# Side-chain changes in a minibinder for cyclic pyranopterin monophosphate synthase

The target is cyclic pyranopterin monophosphate synthase from Aphanomyces invadans: MALPPVLRLRQLGRAAIPRRAKHGLTHVNPENQPNMVDVTEKAITERSAVARSIVRFPAGVLDSLRHDAELMSKKGPVLTTAILAGVMGAKKTSDLIPFCHPLALNDCKVTLHVQDDDSTVHIQCAVKCTGRTGVEMEALTGASIAALCVYDMCKALSHDLIIEETRLLSKTGGKAPFLHRDT

The starting binder has 67 residues: MDDIEDFFQDFLKYATDEDDFELLIEFLESWRKFVINGDDDDDYEVEEFLRLERRVRRLLRERRENQ

The two are predicted to dock like this:
Amino acid sequence: MALPPVLRLRQLGRAAIPRRAKHGLTHVNPENQPNMVDVTEKAITERSAVARSIVRFPAGVLDSLRHDAELMSKKGPVLTTAILAGVMGAKKTSDLIPFCHPLALNDCKVTLHVQDDDSTVHIQCAVKCTGRTGVEMEALTGASIAALCVYDMCKALSHDLIIEETRLLSKTGGKAPFLHRDT
Amino acid sequence: MDDIEDFFQDFLKYATDEDDFELLIEFLESWRKFVINGDDDDDYEVEEFLRLERRVRRLLRERRENQ
Repeated sequence: MALPPVLRLRQLGRAAIPRRAKHGLTHVNPENQPNMVDVTEKAITERSAVARSIVRFPAGVLDSLRHDAELMSKKGPVLTTAILAGVMGAKKTSDLIPFCHPLALNDCKVTLHVQDDDSTVHIQCAVKCTGRTGVEMEALTGASIAALCVYDMCKALSHDLIIEETRLLSKTGGKAPFLHRDT
Repeated sequence: MDDIEDFFQDFLKYATDEDDFELLIEFLESWRKFVINGDDDDDYEVEEFLRLERRVRRLLRERRENQ
């Protein structure tokens, strides 16, 4: 995977900040205290995030699409296609969302569940990586793209589908929490 | 069928591990059922899908052999 220009800019920005700290560190070398702090704060952790999106269908539309464990539209199998679209969306997050770094995801899992009693499809995107950056944007993007895929494949039946809610459900692994102060 | 092939080519740019390849296989199997059971009598669409399936399976095997 070739690194995008956005990643190079972010790496240069980090180097610029440590450059000023490096001047302080070189002047403090007999003290050696900044090096201990840097080692402590450089811990790499396993990070995860789960996001959800909900697509609401007009009455009767879900029933008309139901075929065993799948929803079959004129464009093909809806749930299977949305899973793949969501995984691709999560992997493409750094190409789409400004200032998101390219990340090597350890795991990305998109699941869809049909809730017949309220005519909704519930989408979850769970992402894991190892590093210093959270993956909540990857999870949110994956859930969002899967929802759009459901909409697109079913829109011939109705334009009254509603993507009601896309939200973060959880995130873990913030062992360097100070970097997320603005959340 | 062209839209599906474009999607596969794009996904292959981002496919990096065995879970990604397994998703592609599940997708192909689900679409195979859709294409074959469509009762469209369109041998052209079935033949196009089978060519795509063979190409994707070959690419996945090559990726697995390269570790």

The site centers on a target helix carrying Thr80, Thr81, Ile83, Leu84, Val87, Met88, Lys91 and Lys92. A loop running from His67 to Pro77 and a strand bearing Asp107 lie nearby. The binder meets this surface with its first two helices and the loop between them.

Nothing is measured in a lab, so every structure and outcome here is a computed prediction. Each design is built on and compared with the best one so far, called the template.

1. Trp31Glu changes a residue in the binder's second helix that rests on target Lys75, Gly76 and Pro77 and hydrogen-bonds to Thr81. The change is expected to weaken binding. The variant cannot be placed on the target with confidence. Glutamate probably cannot replace a broad ring against the loop, and burying its charge would be costly. The template stays.

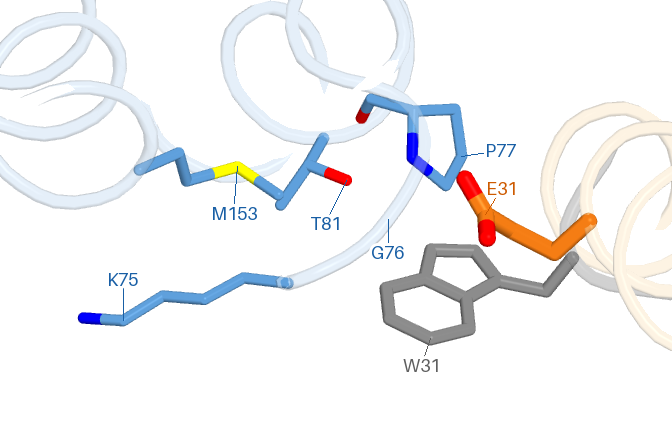
Trp31Glu overlaid on the template's pose near target Lys75, Gly76, Pro77 and Thr81, with the old side chain gray, the new one orange and target residues blue. The close-ups each come from a single predicted structure, whose polar contacts are dashed; the text follows the consensus of the predictions, so the two can differ.

2. Asp19Gln replaces a second-helix acid that sits close to another negative charge, target Asp107. The complex is likely about as tight as the template's. Gln19 hydrogen-bonds to Asp107, but binder Thr16 loses its hydrogen bond to target Lys91, and the two effects may cancel. The change is not kept.

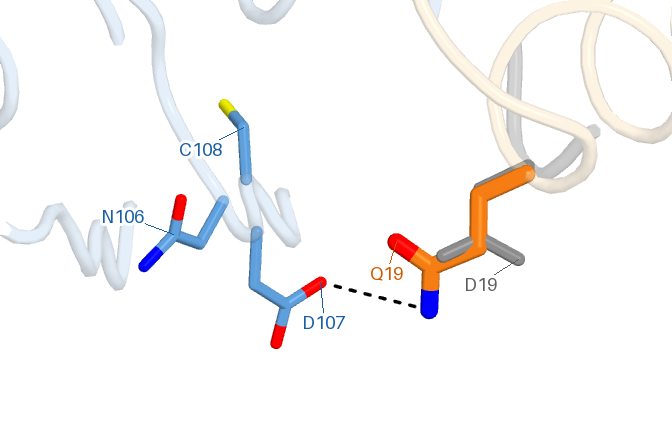
Asp19Gln beside target Asn106, Asp107 and Cys108.

3. Phe11Met and Leu23Phe come together. Phe11, in the first helix, covers target Leu84, Val87 and Met88, while Leu23, in the second, touches Ile83, Leu84 and Val87. The pair likely disfavors complex formation. No reliable binding arrangement emerges. Losing one ring or crowding in another could spoil this shared greasy patch, and both changes are dropped.

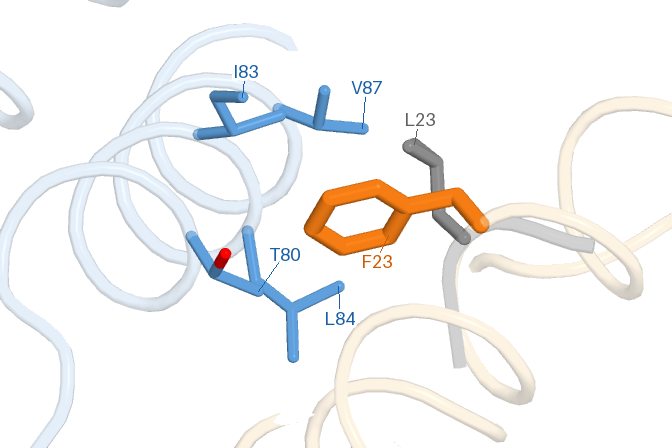
Leu23Phe overlaid on the template's pose, with target Thr80, Ile83, Leu84 and Val87.

4. Asp10Gln removes a first-helix salt bridge to target Lys92, and Leu23Phe again alters the side chain on Ile83, Leu84 and Val87. Together they are expected to weaken binding. The binder's placement is again uncertain. Phe23 is common to designs 3 and 4, which suggests it is too bulky, though it is never tried alone. Neither change is kept.

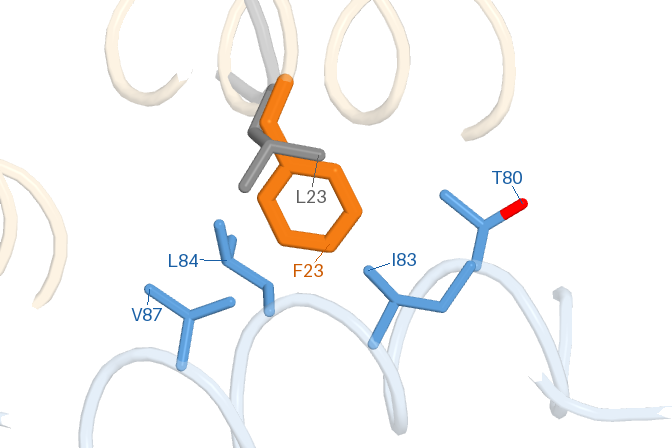
Leu23Phe from this design, superposed on the template's pose beside target Ile83, Leu84 and Val87.

5. Phe7Met alters a first-helix contact with target Leu84 and Met88, and Phe34Gln replaces a second-helix ring lying across Met72 and Lys74 through Pro77. The complex is likely no different in strength. Met7 keeps both partners. Gln34 touches Met72 and Gly76 and hydrogen-bonds to the Ser73 backbone, perhaps making up for its smaller footprint. The template stands.

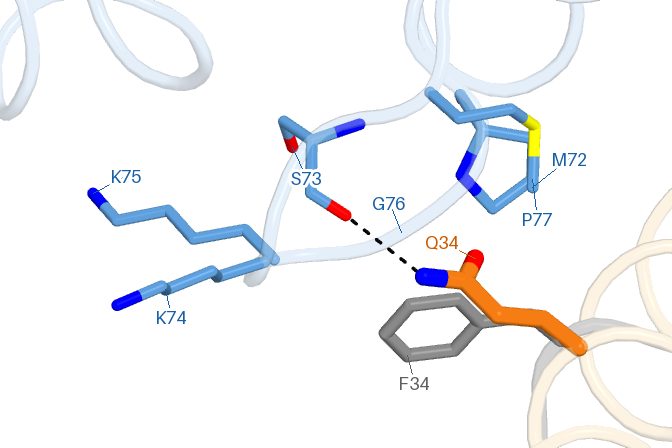
Phe34Gln against the target loop from Met72 to Pro77.

6. Glu26Asp shortens a second-helix residue that only grazes target Thr80, while Phe34Leu swaps out the ring on the target loop. The combination likely disfavors complex formation. The model finds no convincing placement. Leucine offers neither a broad ring nor glutamine's hydrogen bond, but aspartate, a poorer helix former than glutamate, could also be responsible. Both are discarded.

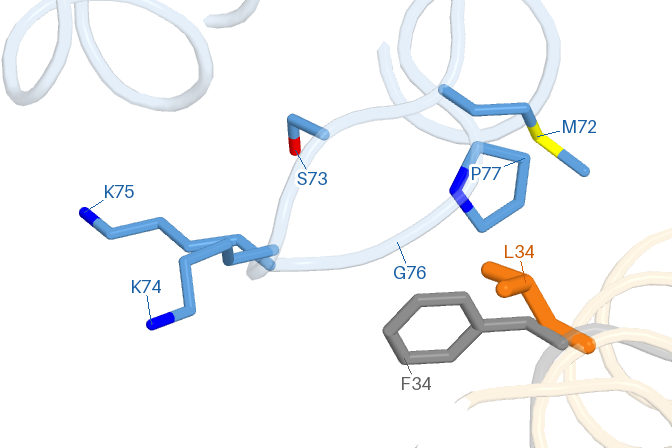
Phe34Leu with target Met72, Ser73, Lys74, Lys75, Gly76 and Pro77.

7. Phe34Trp acts alone on the same ring, which spans target Met72 and Lys74 through Pro77. It is expected to leave binding about as it is. Trp34 keeps all those contacts except Lys75 and hydrogen-bonds to the Ser73 backbone. Elsewhere, binder Thr16 loses its bond to target Lys91, and binder Leu24 leaves target Leu84. Gains and losses may balance, and Phe34 stays.

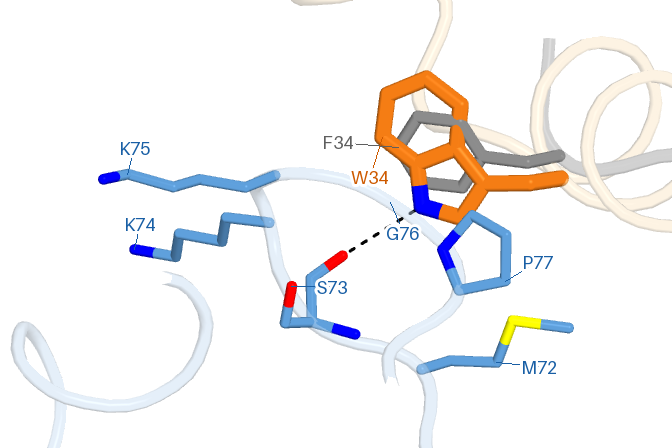
Phe34Trp alongside target residues Met72 through Pro77.

8. Gly38Phe adds a side chain farther along the second helix, where glycine has no lasting contact with the target. The complex is likely tighter than the template's. Phe38 settles against target Met72, although binder Leu24 loses touch with target Leu84. Methionine pairs well with aromatic rings, and replacing glycine may also steady the helix. This becomes the template.

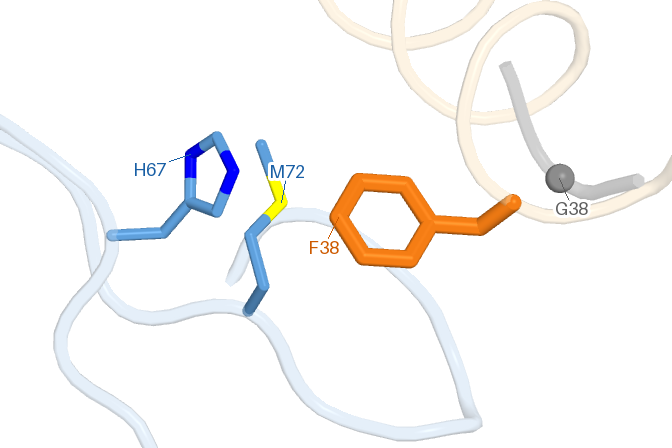
Gly38Phe near target His67 and Met72.

9. Tyr14Leu replaces a first-helix residue that lies against target Met88, Lys91 and Lys92, with a hydrogen bond to Asp95 and a backbone one to Lys91. The change likely favors complex formation by a large margin. Leu14 keeps all of these except the Asp95 bond, and binder Asp10 loses its salt bridge to target Lys92. The contacts alone do not explain the gain, though compact leucine may fit better among the methionine and lysine carbon chains. Leu14 joins the template.

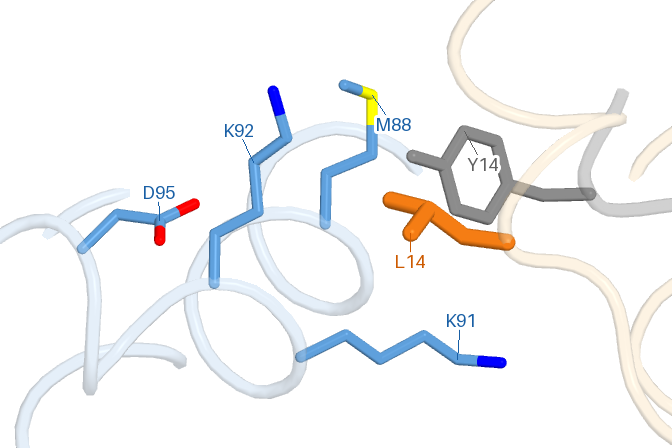
Tyr14Leu among target Met88, Lys91, Lys92 and Asp95.

10. Asp19Thr returns to the binder acid near target Asp107. It is expected to make little difference to binding. Thr19 makes no persistent target contact, while binder Ser30 gains a hydrogen bond to target Thr80. With glutamine giving a similar result, the repulsion at position 19 seems to cost little. Asp19 remains.

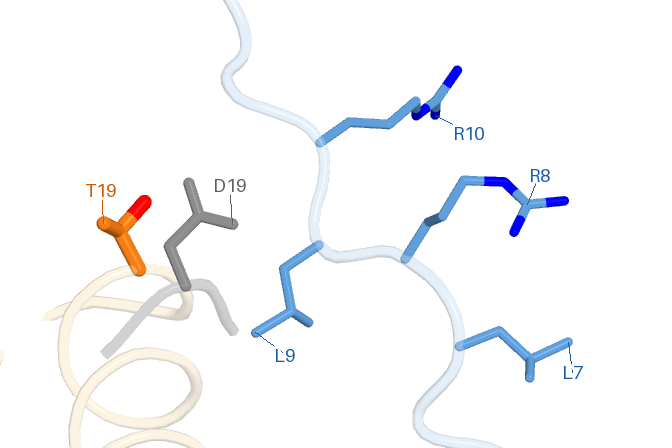
Asp19Thr with target Leu7, Arg8, Leu9 and Arg10.

11. Asp17Ser removes an acid from the binder's loop, also close to target Asp107, and Asn37Leu replaces a second-helix residue with no regular target partner. The complex is likely tighter than before. Ser17 has no stable contact, while Leu37 leans on target His67. Less repulsion, added nonpolar contact or both could account for the result. Both changes enter the template.

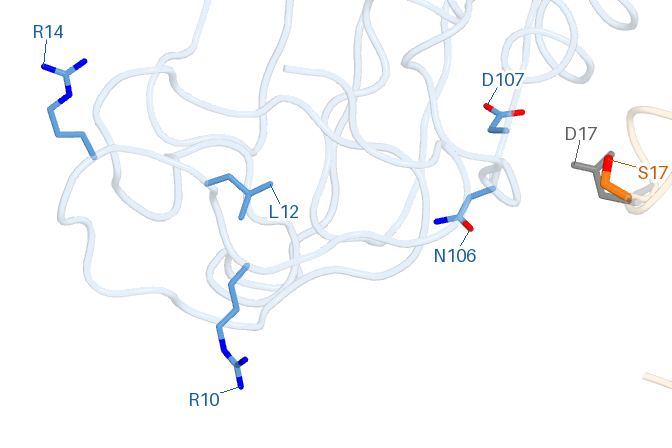
Asp17Ser with target Arg10, Leu12, Arg14, Asn106 and Asp107.

12. Phe11Trp and Leu14Phe enlarge two first-helix residues, one on target Leu84, Val87 and Met88, the other on Met88, Lys91 and Lys92. The pair likely disfavors complex formation strongly. Trp11 keeps its partners, but Phe14 no longer rests on Met88, and binder Phe7 loses contact with target Ala85. A ring at 14 may fit poorly, as design 9 suggests, though Trp11 could contribute too. The template is unchanged.

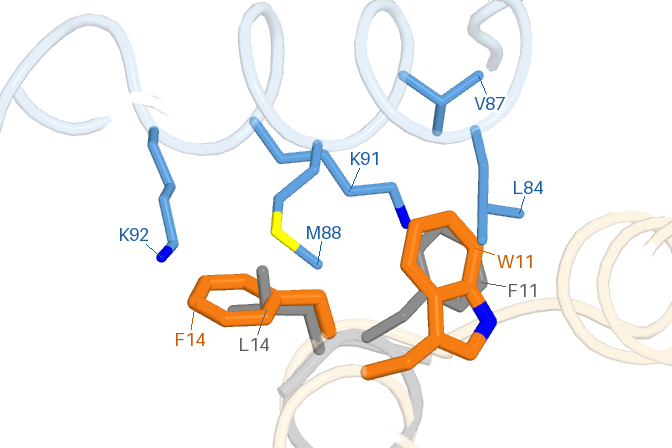
Leu14Phe and Phe11Trp, with the old binder overlaid on the new pose, beside target Leu84, Val87, Met88, Lys91 and Lys92.

13. Thr16Asn changes a loop residue that now just brushes target Lys91, and Leu28Val changes a second-helix residue with no consistent target contact. They are expected to leave binding roughly as it is. Asn16 hydrogen-bonds to Lys91, and Val28 stays out of the interface. A bond at the rim probably adds little because water competes for it. Neither is carried forward.

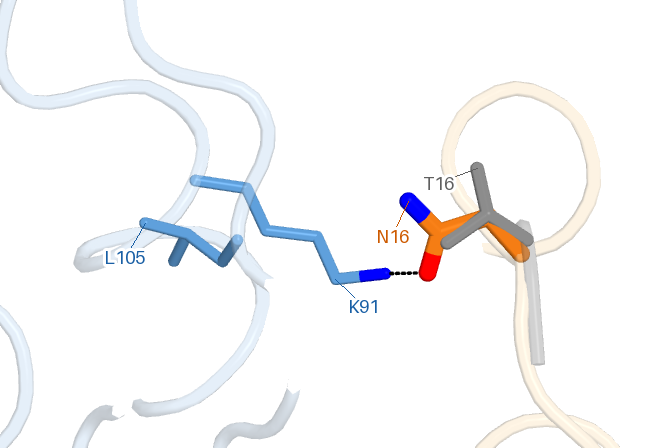
Thr16Asn near target Lys91 and Leu105.

14. Ala15Ile enlarges a loop residue in faint contact with target Lys91, while Phe38Asn replaces the ring on target Met72. The complex is likely much looser than the template's. Neither new side chain holds a target contact, and renewed contacts from binder Thr16 and Leu23 apparently do not compensate. Losing the Met72 contact fits the lesson of design 8, but Ile15 may share responsibility. Both are set aside.

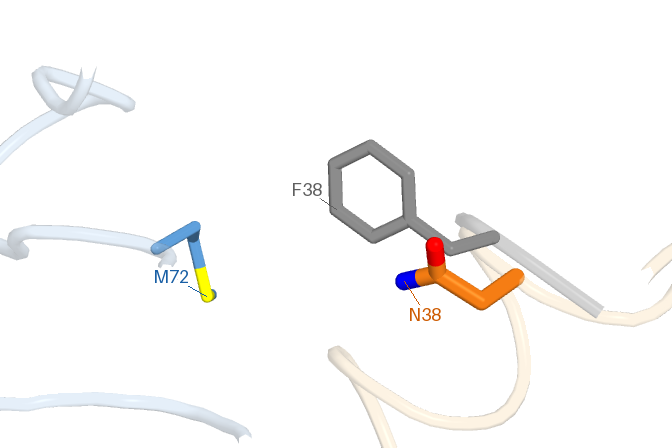
Phe38Asn and target Met72.

15. Phe7Asp and Phe27Leu replace two rings. Phe7 covers target Leu84, Ala85 and Met88, and Phe27, in the second helix, covers Thr80, Thr81 and Leu84. The pair likely disfavors complex formation by a wide margin. The binder shifts, leaving Asp7 hardly in contact and Leu27 on Thr80, Ile83 and Leu84. A charge on this greasy patch is a plausible cause, since methionine at 7 appears tolerated, but Leu27's share is unknown. The template stays.

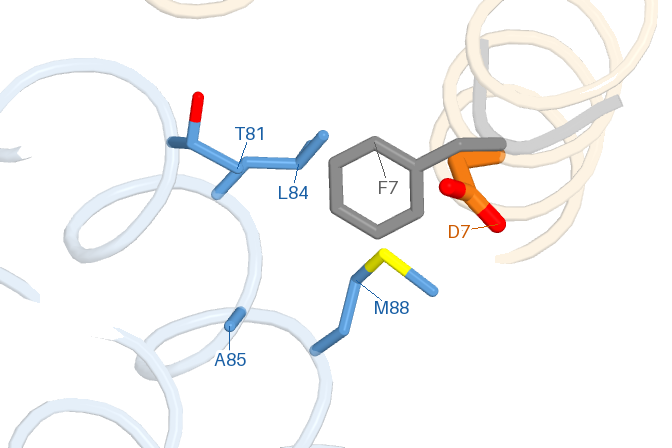
Phe7Asp facing target Thr81, Leu84, Ala85 and Met88.

The best overall is design 11, which carries Tyr14Leu, Asp17Ser, Asn37Leu and Gly38Phe. It has a confidently modelled interface and is predicted to bind far better than the starting binder.

Its sequence is: MDDIEDFFQDFLKLATSEDDFELLIEFLESWRKFVILFDDDDDYEVEEFLRLERRVRRLLRERRENQ

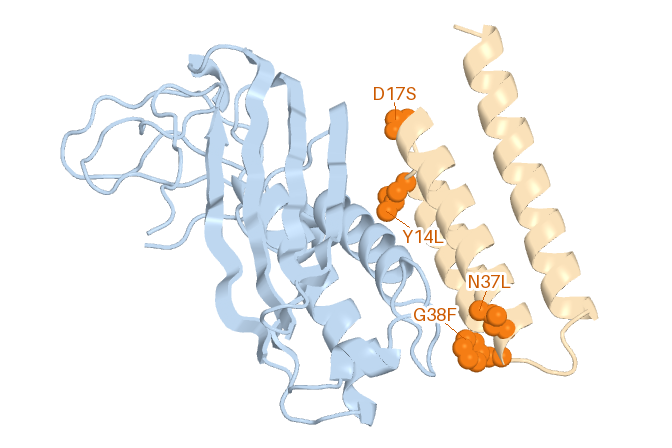
The whole final complex, with the target pale blue, the binder pale orange and the side chains that differ from the start as orange spheres.

On the target helix, the predictions favor nonpolar cover for Ile83, Leu84, Val87 and Met88, supplied by binder Phe7, Phe11, Leu23 and Phe27. At binder position 14, against target Met88, Lys91 and Lys92, they prefer compact leucine to a ring.

On the target loop, they favor binder Trp31 over Lys75 to Pro77, with its hydrogen bond to Thr81, and binder Phe38 on Met72. Position 34 appears to accept an aromatic ring or a glutamine that reaches the target backbone. Leucine at 37, on target His67, is favored together with serine at 17.

Around the edge, binder Asp19, Asp20 and Lys33 form modelled salt bridges with target Lys109, Lys91 and Asp68, respectively, while new hydrogen bonds from positions 16 and 19 bring no predicted gain. The clearest thing to avoid is an acid in place of Trp31. With less certainty, because these changes come in pairs, the predictions also argue against an acid at 7, extra bulk at 11 or 23, leucine at 34 and a small polar residue at 38.